# Side-chain recognition between a minibinder and MJ0978

The target is the uncharacterized protein MJ0978 from Methanocaldococcus jannaschii.

Target sequence: MGEIILNIRELNLKGEVYRVVNGYAKVKFEEFGVAENMIKYKFISPWIALNEKNYLEYKELDEDGKKELLEKILVGNILSMSKYLDYTVEEKLKAGLLEYEDFVVKYKGNKFIGFWGEFLVNFNIPNYLGIGRKVSKGFGSVIRVEE

Starting binder sequence: MKIKNDKFKIMQADIGMKYRSENLKKKGKKKIYTLREFFGFRLDEKGNIKKIGELSFEYDPDASDELIKAFKKEAIKILKELLKKKK

The predicted pose of the binder on its target:
């Protein structure tokens, strides 16, 4: 891990200067990719799993159908992140939602269905990884739960 | 047989900055903004960043979109500088 002192840096935006009062930068290696065993994770920020297309499908499904849909989306979210990072997924991913619930999330005047809960997947996900929609806004972060 | 994924590791960067706004008028109250970004990225065989993905982040709710975008660019620049020093 490396840290550097950043207090001499500044940003200039349309003539307004922002000076660094305090800063840090840390780097570490994290394992990423297909795992031999199922690993348990939990969401630590709301998971925005649904888009405009599948939102209506979700609402029409019974509990079993909702669970199955969300598990497919979860795998899809992991595959999308893997593709972006140039990691080739060579095995079928298996995902299982455990305890989970939906709720309404309000963000900057918009409403979304968010999800809390825990899941199992045969995939190494670094802690704090965001999956799903609006990751750049802090949604969908996960951490590994040790058993 | 493909190139083995078992050598695949993600570098995670955690970069945080606390900025003070320097108002040009000097009459206004200076505002402090805390911005934190997590990156996932890969290195190529020469040690250069191949891919950068956002993993998670924490932004001051009062920070403008412009400040956030500038911080993200600065964070990537800092990451590249940090990686050069490890060579």
């Amino acid at each position: 891990m490396g840290e550097i002192i950043l207090n001499i840096r500044e940003l200039n935006l349309k003539g307004e200067v922002y000076r660094v009062v305090n800063g840090y930068a840390k780097v570490k290696f994290e394992e990423f990719g297909v795992a031999e065993n199922m690993i348990k994770y939990k969401f630590i920020s709301p998971w925005i799993a649904l888009n405009e297309k599948n939102y209506l499908e979700y609402k029409e499904l019974d509990e079993d159908g909702k669970k199955e849909l969300l598990e497919k989306i979860l795998v899809g979210n992991i595959l999308s992140m893997s593709k972006y990072l140039d990691y080739t997924v060579e095995e079928k991913l298996k995902a299982g939602l455990l305890e989970y619930e939906d709720f309404v999330v309000k963000y900057k005047g918009n409403k979304f269905i968010g999800f809390w809960g825990e899941f199992l997947v045969n995939f190494n996900i670094p802690n704090y990884l965001g999956i799903g929609r609006k990751v750049s806004k802090g949604f969908g972060s996960v951490i590994r739960v040790e058993e | 047989m493909k190139i083995k994924n078992d050598k695949f590791k993600i570098m995670q960067a955690d970069i945080g900055m606390k900025y003070r706004s320097e108002n040009l008028k000097k009459k206004g109250k200076k505002k402090i903004y805390t911005l934190r970004e997590f990156f996932g990225f890969r290195l190529d065989e020469k040690g250069n960043i191949k891919k950068i993905g956002e993993l998670s982040f924490e932004y001051d709710p009062d920070a403008s979109d412009e400040l956030i975008k500038a911080f993200k660019k600065e964070a990537i620049k800092i990451l590249k500088e940090l990686l050069k020093k490890k060579k």

All structures and binding outcomes here are computed predictions, and none has been checked by experiment.

## The binder's fourth strand and nearby loop

The starting binder is the first template, the design against which mutants are judged until one improves on it. In M11→L + F57→S, the original methionine lies against target V27 and F29, and the phenylalanine covers target V135 through G138. Predicted affinity is about the same, so the template stands. L11 keeps both partners, while S57 hydrogen bonds to the backbone of target G138, perhaps offsetting the lost ring.

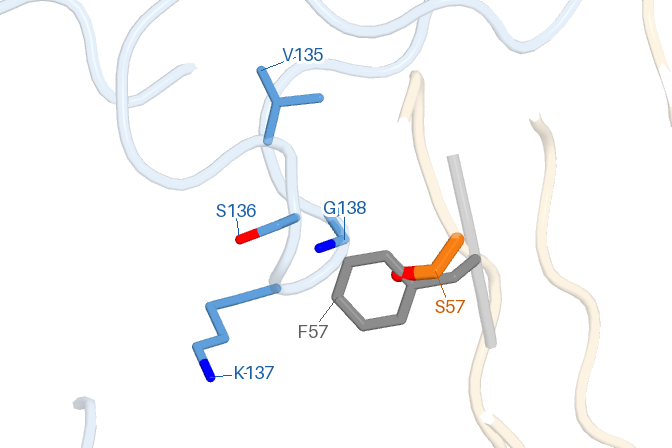
F57→S beside target V135 through G138, with the old side chain gray, the new one orange and target residues blue. Each close-up shows one of several predicted models, with close polar atoms joined by dashes; the text goes by what most predictions agree on, which may be fewer bonds.

E54→A shortens a loop glutamate that only grazes target V135 and S136. By the model, binding is about as likely as before, and the mutation is set aside. Alanine brushes target L129, G130 and V135, suggesting that neither side chain contributes much.

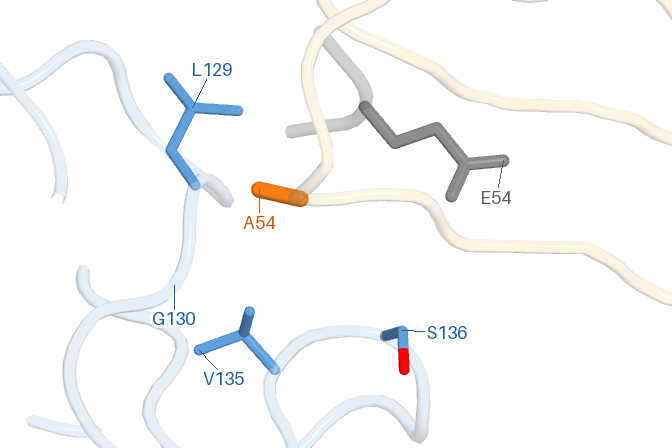
E54→A near target L129, G130, V135 and S136.

Y19→F + F57→R alters a first-strand tyrosine resting on target L11, Y18 and V20, along with the ring over target V135 through G138. Predicted affinity falls slightly. F19 retains the tyrosine's partners, whereas R57 meets only target S136 and K137, hydrogen bonding to the backbone of S136. A positive charge beside K137 may be unfavorable, but the missing hydroxyl could also be responsible.

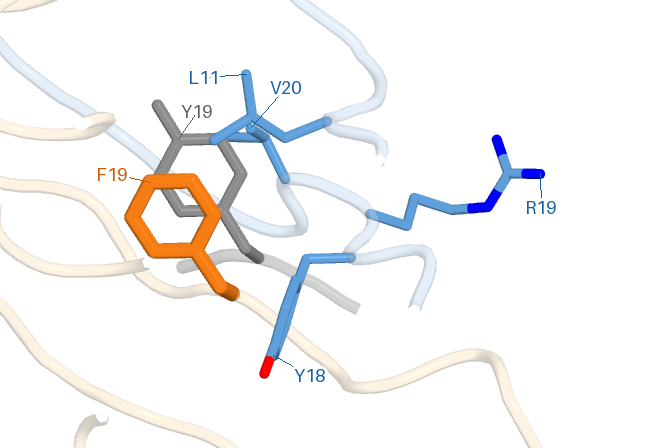
Y19→F among target L11, Y18, R19 and V20.

## The paired strands and their flanking loops

G16→Y adds a side chain where the binder's first strand meets target Y24 through backbone hydrogen bonding alone. Predicted affinity rises, and this mutant becomes the template. Y16 preserves the pairing and lays its ring against target G23 and Y24. Covering the surface left open by a target glycine plausibly outweighs losses elsewhere, including the hydrogen bond from binder D14 to target Y24.

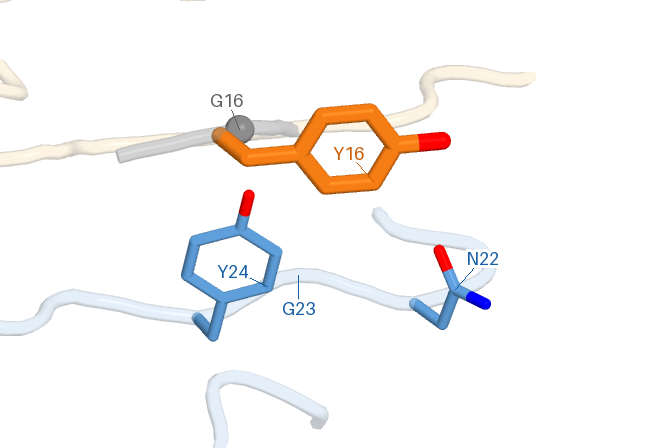
G16→Y opposite target N22, G23 and Y24.

In E22→Q + K25→Q, the outgoing glutamate pairs with the backbone of target V17 and forms a salt bridge with target R19, while the lysine skims target G15. This mutant is probably less likely to bind, by the model. Q22 keeps the pairing and touches V17 and R19 without the charge attraction; Q25 has no lasting partner. The lost salt bridge is a possible cause, but the two mutations are not separated here.

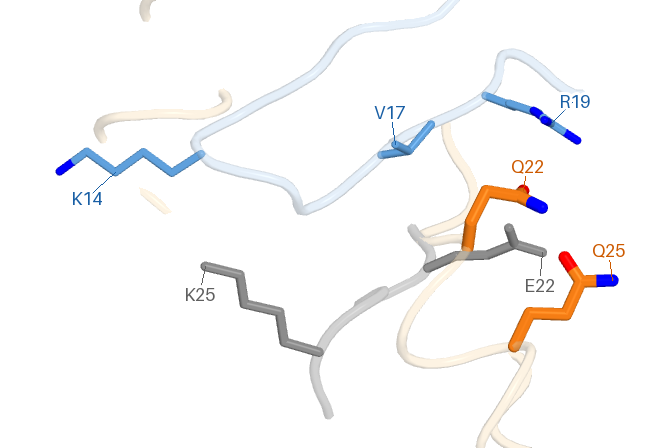
E22→Q + K25→Q with target K14, V17 and R19.

F8→V shrinks a loop residue that leans on target F32 and Y87. Predicted affinity holds steady, and the template is unchanged. Valine still reaches Y87 and keeps the backbone pairing with F32, so the aromatic contact with F32 appears dispensable.

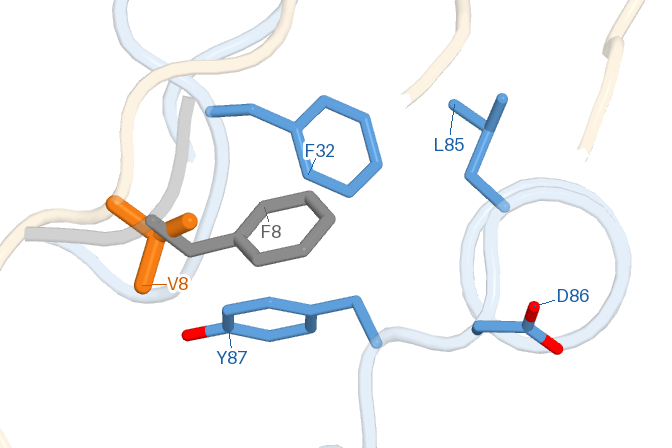
F8→V near target F32, L85, D86 and Y87.

N5→K replaces a loop asparagine in marginal contact with target Y87. The model finds binding no more or less likely, and N5 stays. The lysine finds no stable partner, which may explain why its charge adds nothing.

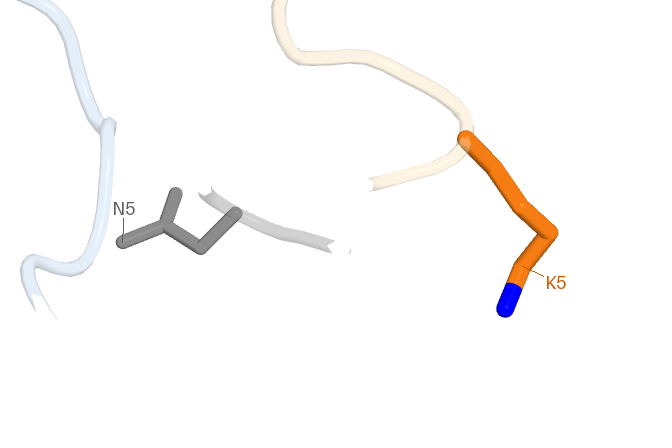
N5→K, with the old binder overlaid on the new pose and no target residue near enough to draw.

E22→L returns to the glutamate that pairs with target V17 and attracts target R19. There is little change in predicted affinity, so E22 remains. Leucine maintains the pairing and lies along V17 and R19, where nonpolar contact may substitute for the salt bridge. Losing that bridge is therefore not, in itself, a sufficient explanation for E22→Q + K25→Q.

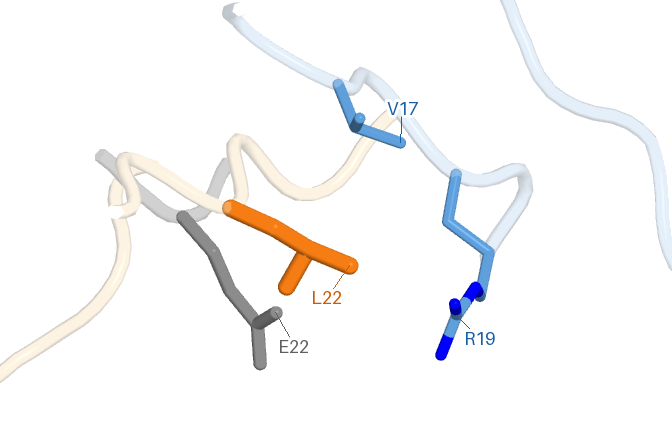
E22→L beside target V17 and R19, with the old binder overlaid on the new pose.

## The first strand and the helix

D14→E + K86→L changes an aspartate that touches target Y24 and pairs with the backbone of target K26, plus a helix lysine with no persistent target contact. The mutant is more likely to bind, by the model, and both mutations enter the template. The longer E14 adds a hydrogen bond to Y24, and L86 settles against target G2. Either the extra reach or the new nonpolar contact could account for the gain, as could both.

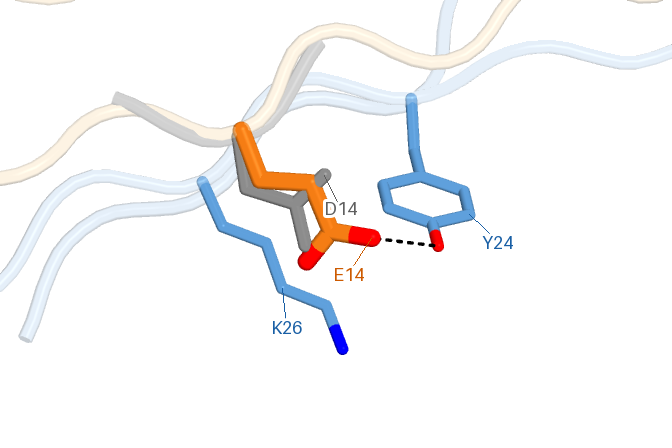
D14→E beside target Y24 and K26.

Q12→V + S21→V + F57→S spans separate patches. Binder Q12 pairs with target K28, touches E30 and hydrogen bonds to the backbone of N127; binder S21 rests on target Y18; and binder F57 now only skims target G138. Predicted affinity stays level, and none of these mutations is kept. V12 trades the N127 bond for contact with target P126 and L129, V21 additionally reaches target E16, and S57 hydrogen bonds to the target backbone at S136 and G138. Gains and losses may simply cancel.

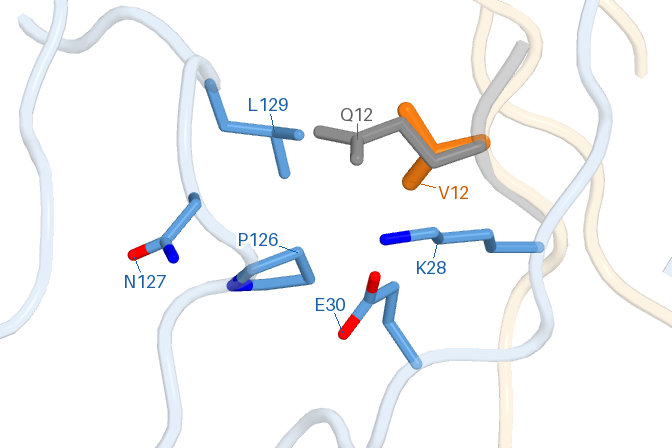
Q12→V among target K28, E30, P126, N127 and L129.

F8→N + K9→Y + Y16→G replaces a ring on target F32 and Y87, a lysine on target F29, and the tyrosine over target N22 through Y24. Predicted affinity rises slightly, making this the template. N8 and G16 retain only their backbone pairing, while Y9 lies across target E30 and E31. That new ring contact may compensate for those removed, though no single mutation can be credited. Y16, helpful earlier, is evidently not essential in this combination.

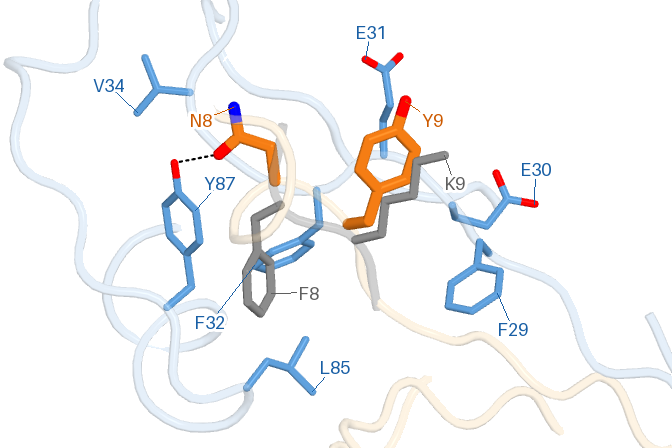
F8→N + K9→Y near target F29 through F32, L85 and Y87.

In Y19→M + I78→Q + L82→Y, the old tyrosine contacts target L11, Y18 and V20. On the helix, the isoleucine meets target L6 and R9, and the leucine nestles among target G2, I4 and A25 through V27. The result is a slight fall in predicted affinity. M19 keeps the tyrosine's partners and adds target R19, Q78 keeps L6 but exchanges R9 for a hydrogen bond to the backbone of target N7, and Y82 touches only I4. A poorer nonpolar fit along the helix is a plausible cause, although the mutations are not tested separately.

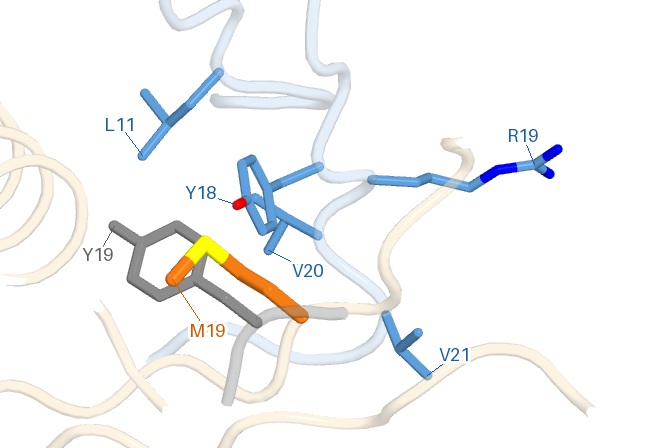
Y19→M among target L11 and Y18 through V21.

## The fourth strand beside target Y128

S56→A removes a hydroxyl from a residue in faint contact with target Y128 and S141. Modelled affinity hardly moves, and serine is retained. Alanine sits against target L129, apparently too small a contact to make a difference.

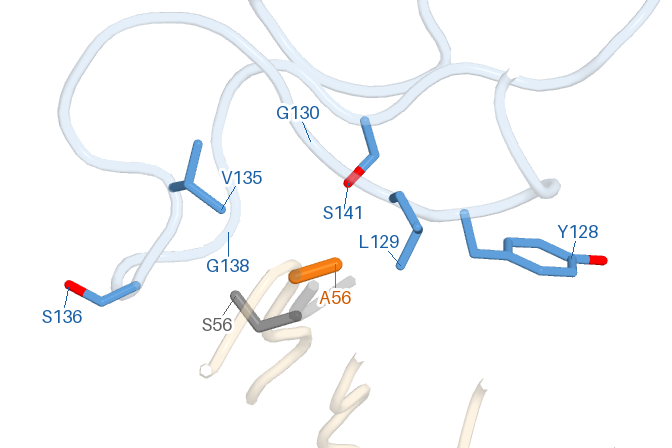
S56→A near target Y128, L129, G130 and S141.

F57→G removes a ring that, in this template, just brushes target G138 and S141. Predicted affinity rises, and the mutation is carried forward. Glycine itself makes equally slight contact, but binder S56 gains a hydrogen bond to the backbone of target Y128, and binder Y59 meets target K137. Glycine's small size and flexibility may let these neighbors settle. Serine and arginine at this position bring no such gain, though they appear only alongside other mutations in earlier templates.

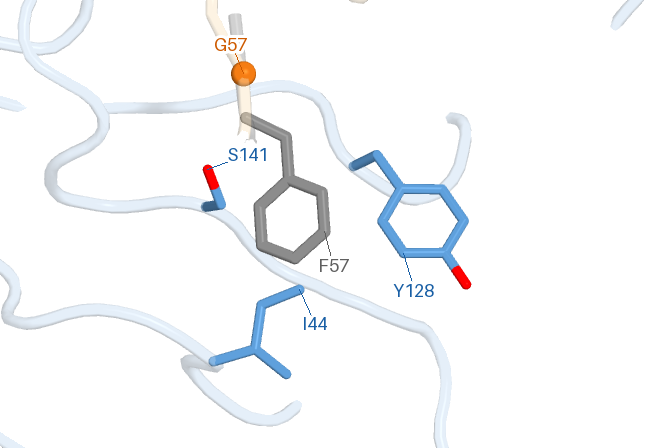
F57→G with target I44, Y128 and S141.

## The whole interface

The best design carries F8→N + K9→Y + D14→E + F57→G + K86→L. Its predicted affinity is far above that of the starting binder, and its interface is modelled with confidence.

Final binder sequence: MKIKNDKNYIMQAEIGMKYRSENLKKKGKKKIYTLREFFGFRLDEKGNIKKIGELSGEYDPDASDELIKAFKKEAIKILKELLKKLK

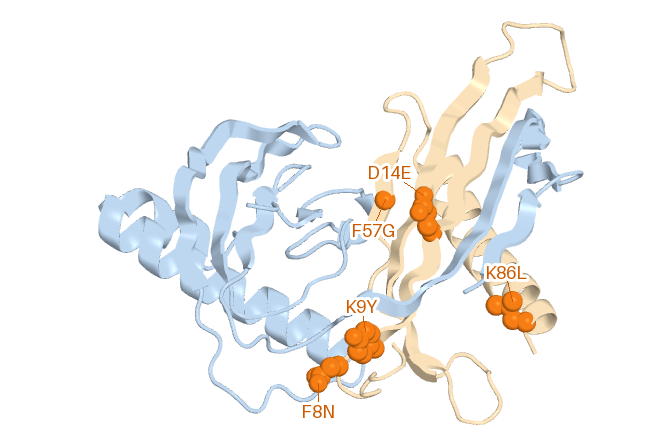
The final complex, with the target pale blue, the binder pale orange and side chains that differ from the start as orange spheres.

The predictions favor a long binder strand whose backbone, from positions 8 to 22, pairs with the target between F32 and V17. Nonpolar or aromatic side chains accompany that pairing: binder I10 meets target F32, M11 meets V27 and F29, M17 meets L6 and V20, and Y19 meets L11, Y18 and V20. Glutamate at binder position 14, reaching target Y24, and tyrosine at 9, over target E30 and E31, each belong to a favored combination. Positions 8, 16 and 22 tolerate quite different residues while their backbone pairing persists.

On the binder's helix, the favored design places aliphatic side chains at 67, 78, 82 and 86, with glutamates at 74 and 81 facing target R9. At binder position 57 the predictions prefer glycine, seemingly for the contacts it permits nearby. They lean against Y19→F + F57→R, against Y19→M combined with a polar residue at 78 and a bulky one at 82, and probably against glutamines at both 22 and 25. Each of these cautions applies to the combination, since the individual costs are unknown.